# Side-chain changes in a minibinder against PdeM

The starting design was a 94-residue minibinder, largely helical, set against the ligase-associated DNA damage response endonuclease PdeM from Sphingobacterium.

Target sequence: MAKKIILNGLEVFLLPQKGLYIPSYEMLVISDWHLGKLNHFRRSGFFVPSPDPQEEFDRLNLILNDLQVKEVVFLGDLFHSSWNEDWEKFKLFVNSYFHKIDFTLTKGNHDILADHHFLQINLKVKEEVILSEGVILSHEPINGLPAYMYNIVGHIHPGCLIETKGRQSFKLPCFHLENRILTMPAFGKFTGLYLMEKSISAKVFAIVNDAVIEV

Starting binder sequence: QSLKEMIRELQRLLRELAESAKSKSSSEDNEEILEEIAELIEQLAKSQGEGAFALFYFFASDEDGDGSSSDDDDFVFDLEAFQGFDFDEFLKLQ

Computed backbone of the complex, before any changes:
Amino acid sequence: MAKKIILNGLEVFLLPQKGLYIPSYEMLVISDWHLGKLNHFRRSGFFVPSPDPQEEFDRLNLILNDLQVKEVVFLGDLFHSSWNEDWEKFKLFVNSYFHKIDFTLTKGNHDILADHHFLQINLKVKEEVILSEGVILSHEPINGLPAYMYNIVGHIHPGCLIETKGRQSFKLPCFHLENRILTMPAFGKFTGLYLMEKSISAKVFAIVNDAVIEV
Amino acid sequence: QSLKEMIRELQRLLRELAESAKSKSSSEDNEEILEEIAELIEQLAKSQGEGAFALFYFFASDEDGDGSSSDDDDFVFDLEAFQGFDFDEFLKLQ
Repeated sequence: MAKKIILNGLEVFLLPQKGLYIPSYEMLVISDWHLGKLNHFRRSGFFVPSPDPQEEFDRLNLILNDLQVKEVVFLGDLFHSSWNEDWEKFKLFVNSYFHKIDFTLTKGNHDILADHHFLQINLKVKEEVILSEGVILSHEPINGLPAYMYNIVGHIHPGCLIETKGRQSFKLPCFHLENRILTMPAFGKFTGLYLMEKSISAKVFAIVNDAVIEV
Repeated sequence: QSLKEMIRELQRLLRELAESAKSKSSSEDNEEILEEIAELIEQLAKSQGEGAFALFYFFASDEDGDGSSSDDDDFVFDLEAFQGFDFDEFLKLQ
């Protein structure tokens, strides 16, 4: 179940698939895919199966089939490292949507691929994307924005800490809204979570299975 | 309780929490489910079985990974990693 929120009159849907959909722009926003990251869970010496990177592409394809999308915006940190086999899969993925979907990347600190790779596919690279409702998309928060503007960002991979009566606590991925900055969860699996400090001025939208819940 | 049973119960509680959110249930209902999740995670932390012990520490490590937190009762269980994990494949390897 997606969660609807309103930013300066703009309807925005927070997706349990770790994306954000803006219907009036037919725009899907995802962040921090880190395509190519594999070994997050090999810390205990206990053998576990590695995640299947095809699952991430399949998840994105399902979103694109379910929604009316004419533009996908990646909010930086699209790749985990330099060129690898996952880059080739990404090129095939983008090319399969040629003439149907436009792809834009707001460049992050870890997007180190040479610009000529982006010219080989229909992928635009920008510093930010500005929407007419005073909503701006970028990798990281933009300093000095007019007070009325909202900024949709990624980068930090927000998580929320759930504390209970017992000694045990747990964390969930979330969308985090505070001071007109909406921070998106990372799209990529096993990217880690940055636990956001609790604040009475923040709205926190945790992801549990196929639902987005306000906590 | 077996490891398989604890995994299935945790998955069931996460589904119940998601369904509660979809039906716009009260915050008290959600808090009760969260407490049950925490109790089950505590049971995993205290389990003596080799598989349950290893699985718990796999999902309960801190981001620093220095291992010192594995000796303490105060830890943070990563439900994102748990939800994204293919337990069907894992349980076949047991």

All structures and binding effects described here are model predictions, and experiments might show otherwise.

The binder's segment from Phe75 to Leu79 ran alongside a target strand, pairing backbones with the target's Ser169 and Lys171. Its second helix covered the target's Phe170, its first lay against Val208 and Ile213, and its later helices reached Phe46, Val48 and Phe190. Each mutant was compared with the reference, meaning the best design up to that point, initially the starting design.

## 1. p.Glu35Lys/p.Ile41Leu/p.Asp73Val

In the binder, Glu35 lay against the target's Thr164 and Lys165, Ile41 rested on Phe170, and Asp73 formed a salt bridge with Arg167. The mutant's predicted grip on the target loosened greatly.

No reliable placement emerged. Removing two acidic groups near basic target residues may have hurt, but the three changes could not be separated.

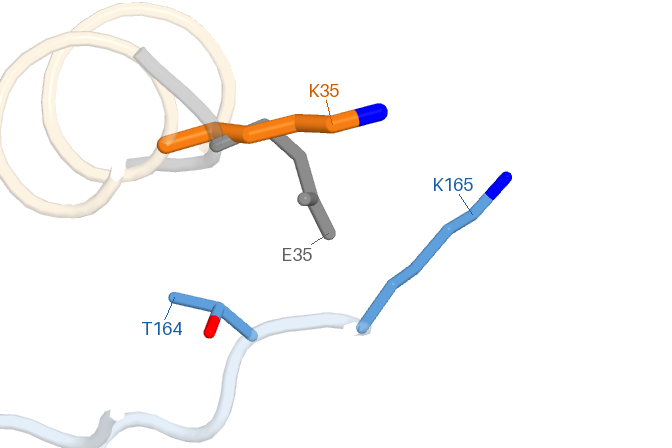
The binder's p.Glu35Lys near target Thr164 and Lys165, with the old side chain gray, the new one orange and target residues blue. Only one of the repeated predictions is pictured each time, with dashes for its possible hydrogen bonds; the discussion ignores those that don't recur across predictions.

## 2. p.Phe59Val/p.Val76Arg/p.Phe77Met

The binder's Phe59 grazed the target's Phe41, and Val76 touched Leu161, Phe170 and Lys171. Binder Phe77 paired with the target strand and lay against its Phe170. Predicted affinity declined steeply from the reference.

The complex could not be modelled with confidence. Arginine beside the target's Lys171 and the loss of a ring beside Phe170 were both plausible causes.

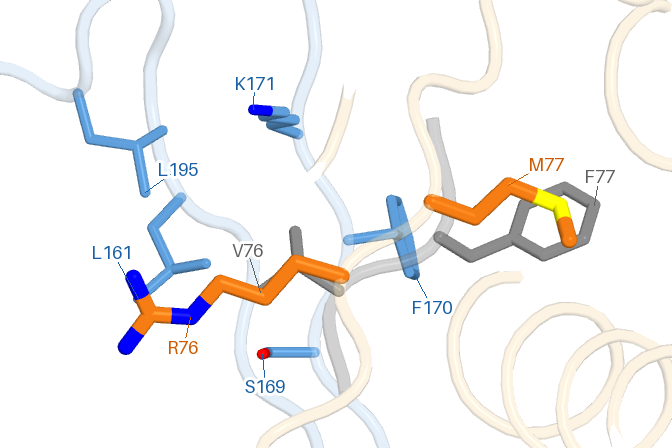
Binder changes p.Val76Arg/p.Phe77Met with target Leu161, Ser169, Phe170 and Lys171.

## 3. p.Ala18Thr/p.Phe77Thr/p.Gln83Glu

Binder Ala18 skimmed the target from Val208 to Ala211, Phe77 sat in the paired strand, and Gln83 hydrogen-bonded to the backbone of target Asn209. The combination was computed to be highly unfavorable for binding.

Its position on the target was unresolved. Threonine suits strands but offers far less nonpolar surface than phenylalanine, and glutamate cannot ordinarily donate a hydrogen bond as glutamine does. Either loss might have mattered.

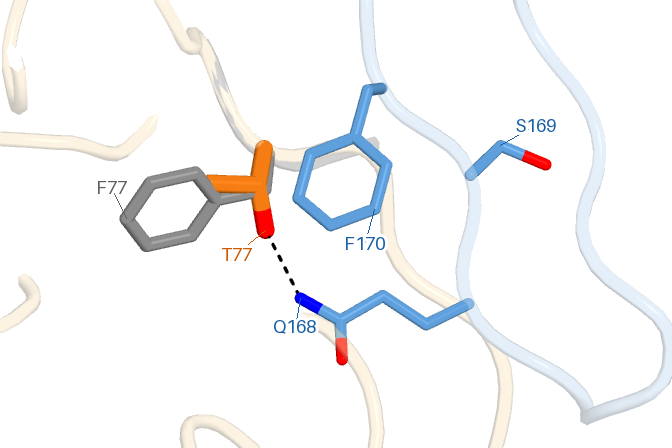
Binder change p.Phe77Thr beside target Gln168, Ser169 and Phe170.

## 4. p.Ala21Met/p.Glu80Asp

The binder's Ala21 touched the target's Ile213, while Glu80 formed a salt bridge with Lys18 and contacted Pro173 and Leu193. This mutant was predicted to bind better, and it became the reference.

Met21 reached both Val208 and Ile213 of the target, and the shorter Asp80 kept the salt bridge and the Pro173 contact. Binder Leu14 and Leu17 lost some contacts. Methionine may have covered the hydrophobic patch more fully, although neither change was tested alone.

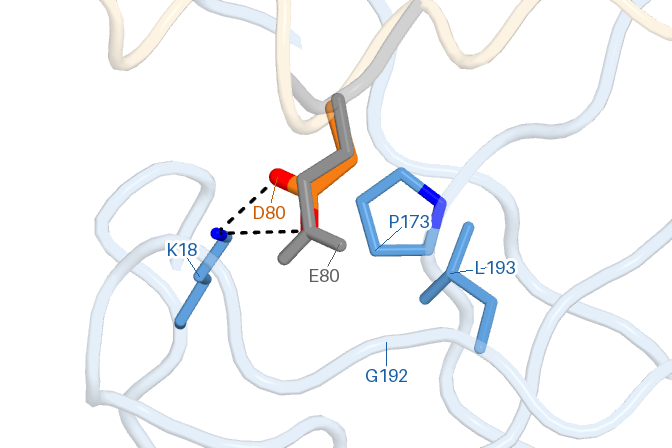
Binder change p.Glu80Asp with target Lys18, Pro173 and Leu193.

## 5. p.Ala18Ser/p.Phe85Leu/p.Leu93Asp

Binder Ala18 now rested on the target's Val208, Phe85 on Val48 and Phe190, and Leu93 on Pro49. The modelled grip neither tightened nor loosened, so the reference was kept.

Ser18 hydrogen-bonded to target Asp210 and the Val208 backbone, Leu85 retained both partners, and Asp93 fell out of contact. Gains and losses may have cancelled, or each may have been minor.

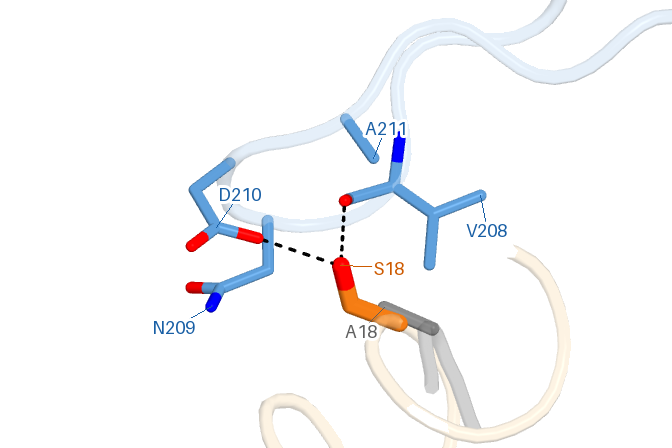
Binder change p.Ala18Ser beside target Val208, Asn209 and Asp210.

## 6. p.Glu50Ile/p.Asp80Glu/p.Glu89Trp

The binder's Glu50 had no persistent partner, Asp80 paired with the target's Lys18, and Glu89 lay against Pro49. Computed affinity fell far below that of the reference.

No trustworthy complex was obtained. Glu80 had been accommodated in the starting design, so suspicion fell more on the two bulky hydrophobic replacements, without proof against either.

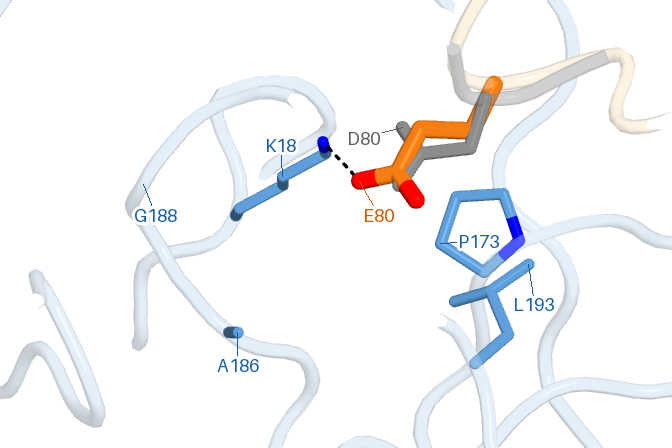
Binder change p.Asp80Glu with target Lys18, Pro173 and Leu193.

## 7. p.Tyr57Gln

Tyr57, in the binder's third helix, made no lasting contact with the target. Its replacement was predicted to be favorable, and the mutant became the reference.

Gln57 only brushed the target's Ser44. Elsewhere, binder Asp73 lost its salt bridge to Arg167 and binder Val76 left Leu161. The gain belonged to this single change, but the contacts did not explain it.

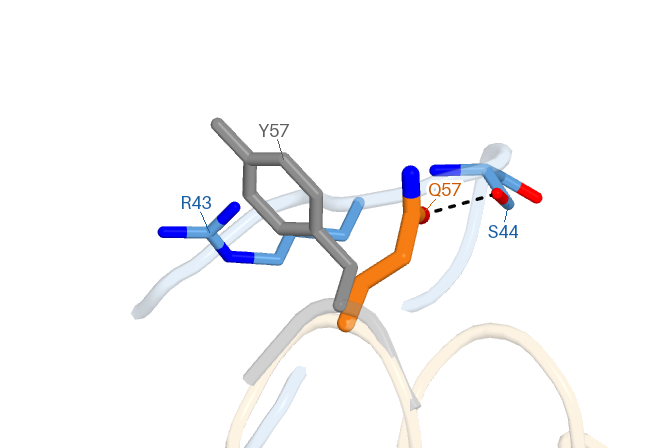
Binder change p.Tyr57Gln near target Arg43 and Ser44.

## 8. p.Glu31Gly/p.Phe77Leu/p.Asp80Gly

Binder Glu31 touched the target's Thr164 and hydrogen-bonded to the Lys165 backbone. Binder Phe77 lay against target Phe170, and Asp80 held the salt bridge to Lys18. The mutant was expected to bind much worse.

It found no well-defined binding position. Glycine removes side-chain contacts and tends to destabilize helices, so the two glycines were suspects alongside the lost ring.

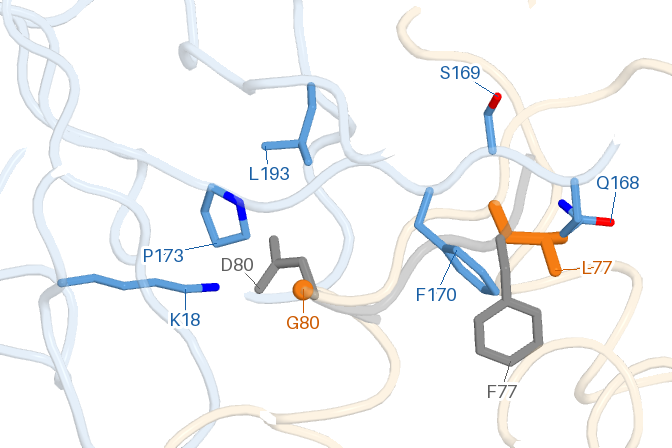
Binder changes p.Phe77Leu/p.Asp80Gly with target Lys18, Ser169, Phe170 and Pro173.

## 9. p.Leu79Phe

The binder's Leu79 nestled against the target's Phe170 and Leu172 and shared a backbone hydrogen bond with Lys171. The predicted grip stayed about the same, and the change was not retained.

Phe79 made the same contacts. The site apparently had room for a larger hydrophobic group without rewarding it.

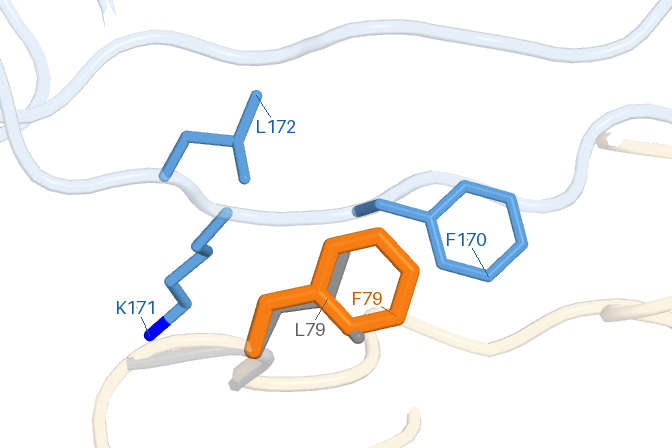
Binder change p.Leu79Phe against target Phe170, Lys171 and Leu172.

## 10. p.Glu35Arg/p.Glu63Ser

By now binder Glu35 only grazed the target's Thr164, and Glu63 had no regular partner. Modelled affinity showed no real departure from the reference, which stood.

Arg35 lightly touched target Thr164 and Lys165, while Ser63 remained unengaged. Both positions seemed peripheral. A positive charge was tolerated at 35 here, which weakened the case against lysine in the first mutant.

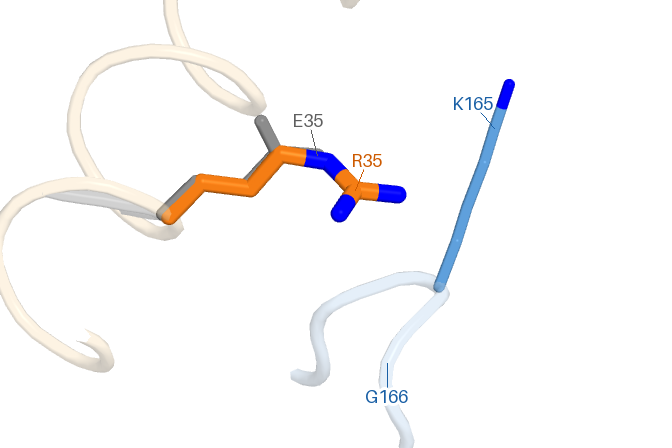
Binder change p.Glu35Arg near target Lys165 and Gly166.

## 11. p.Gly51Ala/p.Glu63Ala/p.Val76Ile

Binder Gly51 skimmed the target's Phe46, Glu63 was unengaged, and Val76 contacted Ser169 and Lys171. Together the changes had no appreciable effect on predicted binding and were set aside.

Ala51 still only skimmed its neighbor, Ala63 found no partner, and Ile76 additionally reached target Leu161. Binder Phe90 lost contact with target Pro49. Isoleucine, branched like valine, probably suited the strand equally well.

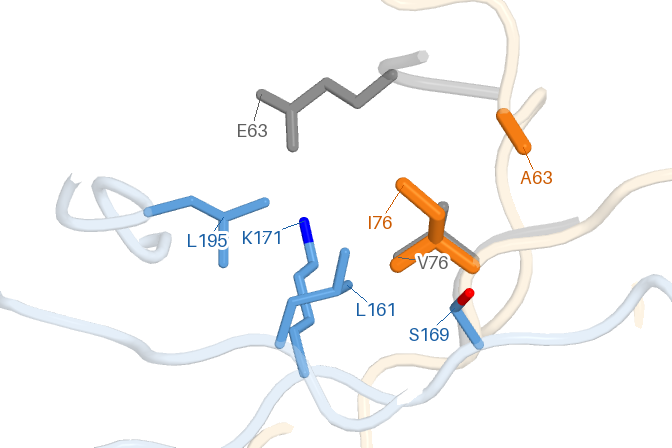
Binder changes p.Glu63Ala/p.Val76Ile with target Leu161, Ser169 and Lys171.

## 12. p.Gly51Pro

Gly51, early in the binder's third helix, lay at the edge of the target's Phe46. The mutant was predicted to bind about as well as the reference and did not replace it.

Pro51 settled against that ring, and binder Val76 regained target Leu161. Proline is often tolerated near the start of a helix, which may explain why it did no evident harm.

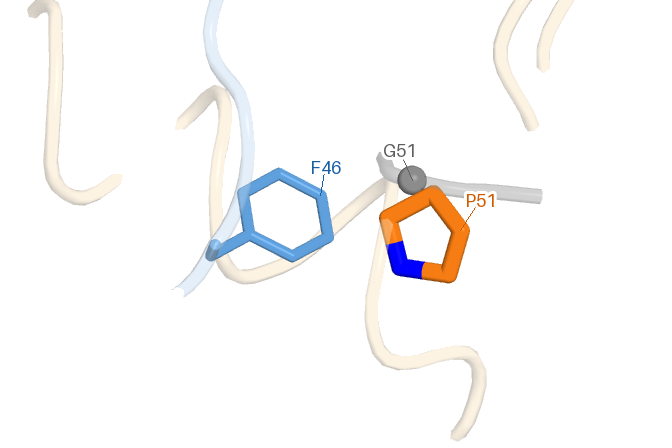
Binder change p.Gly51Pro beside target Phe46.

## 13. p.Glu31Ser/p.Phe58Tyr

Binder Glu31 engaged the target's Thr164 and Lys165, while Phe58 sat among Phe41, Val48 and Phe190. The computed grip was essentially unaltered, leaving the reference in place.

Ser31 kept only a glancing contact with target Lys165, and Tyr58 only brushed Asn39 and Phe190. The neutral result suggested that the lost contacts were less important than they looked.

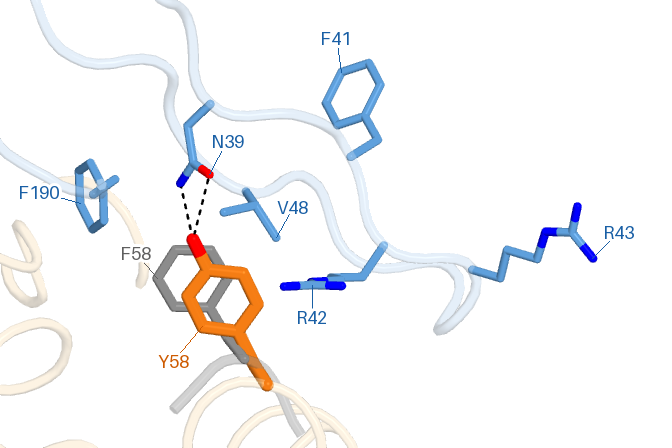
Binder change p.Phe58Tyr among target Asn39, Phe41, Val48 and Phe190.

## 14. p.Glu31Pro/p.Phe77Trp/p.Asp80Pro

The binder's Glu31 hydrogen-bonded to the target's Lys165 backbone, Phe77 adjoined Phe170, and Asp80 paired with Lys18. Predicted affinity dropped sharply from the reference.

The binder could not be placed reliably. Two prolines may have distorted their helices, the salt-bridging carboxylate was gone, and tryptophan may have crowded the strand. The blame could not be divided.

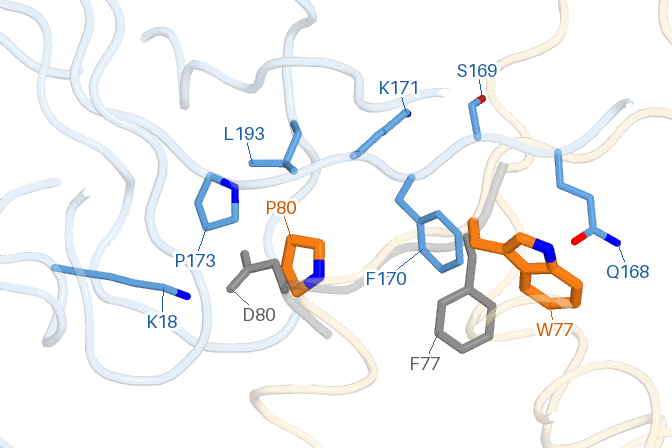
Binder changes p.Phe77Trp/p.Asp80Pro with target Lys18, Phe170, Lys171 and Pro173.

## 15. p.Gly51Ala/p.Val76Met

Binder Gly51 lay just within reach of the target's Phe46, and Val76 rested against Ser169 and Lys171. The pair was computed to be neutral and was not carried forward.

Ala51 made no sustained contact, while Met76 reached target Leu161, Lys171 and Leu195. Backbone hydrogen bonds were gained and lost elsewhere. As with isoleucine, extra nonpolar bulk at 76 seemed acceptable but unnecessary.

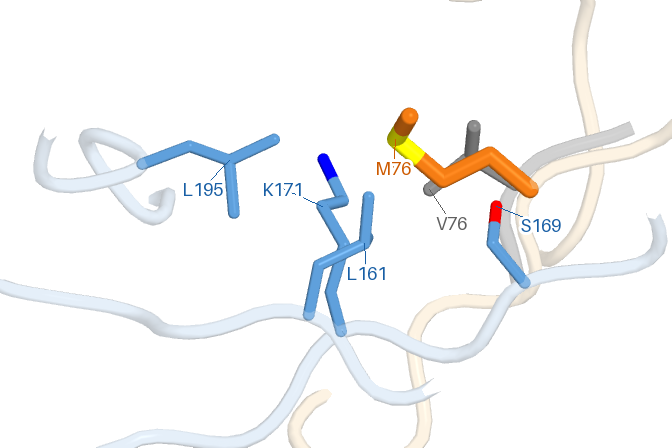
Binder change p.Val76Met with target Leu161, Lys171 and Leu195.

## 16. p.Lys22Leu/p.Glu31Gln/p.Gln83Arg

Binder Lys22 lay against the target's Met1, Ala211 and Ile213. Binder Glu31 and Gln83 hydrogen-bonded to the target backbone at Lys165 and Asn209, respectively. The mutant was predicted to bind better and became the reference.

Leu22 kept the same nonpolar neighbors without bringing a charge among them. Gln31 added a hydrogen bond to the backbone of target Glu163, and Arg83 added one to that of Pro16, despite approaching the positive Lys18. Both new polar side chains are good donors to backbone carbonyls, but any of the three changes could have contributed.

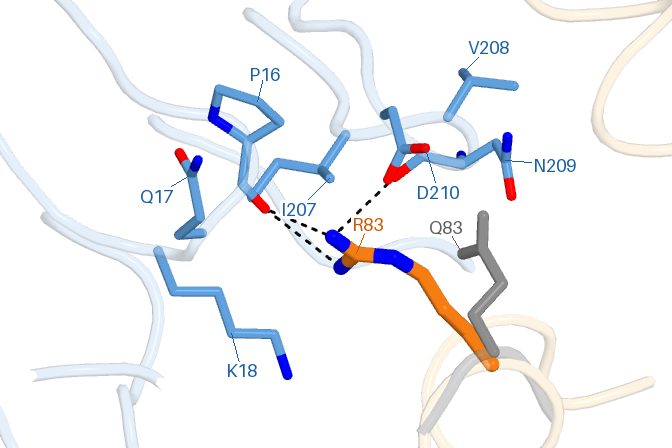
Binder change p.Gln83Arg among target Pro16, Lys18 and Asn209.

## 17. p.Phe75Trp/p.Glu89Lys

The binder's Phe75 lay against the target's Gln168 and paired backbones with Ser169, whereas Glu89 no longer had a consistent partner. The predicted grip tightened, and this mutant became the reference.

Trp75 preserved the pairing and extended onto target Phe170, while Lys89 touched Pro49. The larger ring may have covered the strand better, and lysine may have suited an acidic stretch of the binder. Their contributions were not separated.

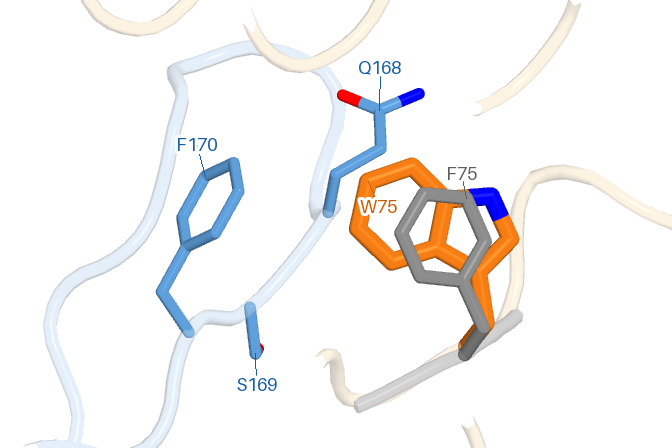
Binder change p.Phe75Trp over target Gln168, Ser169 and Phe170.

## The final design

The best design overall carried p.Ala21Met/p.Lys22Leu/p.Glu31Gln/p.Tyr57Gln/p.Phe75Trp/p.Glu80Asp/p.Gln83Arg/p.Glu89Lys. It was predicted to bind far better than the starting design, with a confidently modelled interface.

Final binder sequence: QSLKEMIRELQRLLRELAESMLSKSSSEDNQEILEEIAELIEQLAKSQGEGAFALFQFFASDEDGDGSSSDDDDWVFDLDAFRGFDFDKFLKLQ

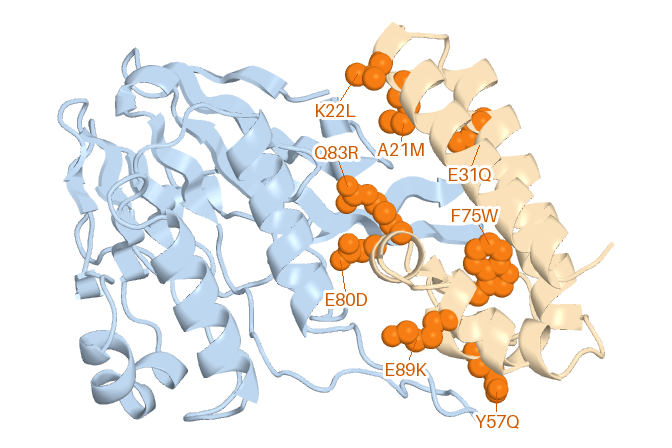
The final complex, with the target pale blue, the binder pale orange and side chains that differ from the start as orange spheres.

## What the predictions favored

The predictions favored a binder strand paired with the target's Ser169 and Lys171, with hydrophobic side chains around target Phe170. Binder Leu34, Ile37, Ile41, Trp75, Phe77 and Leu79 supplied that cover. Position 79 also accepted phenylalanine, and 76 accepted valine, isoleucine or methionine.

Around this core, the favored designs placed nonpolar residues at binder positions 21 and 22 against the target's Ile213 patch, and an aspartate at 80 opposite target Lys18. Glutamine at 31 and arginine at 83 provided hydrogen bonds to the target backbone. Binder Phe58 and Phe85 lay against target Phe190, although mutants with tyrosine and leucine at those respective positions fared about as well. Glutamine was preferred to tyrosine at 57, while 35, 51 and 63 appeared permissive.

The predictions argued chiefly against replacing binder Phe77 or putting glycine or proline at 31 and 80. Every such mutant fared far worse, though always with other changes present. Arginine at 76 and the pair of Ile50 and Trp89 warranted similar caution.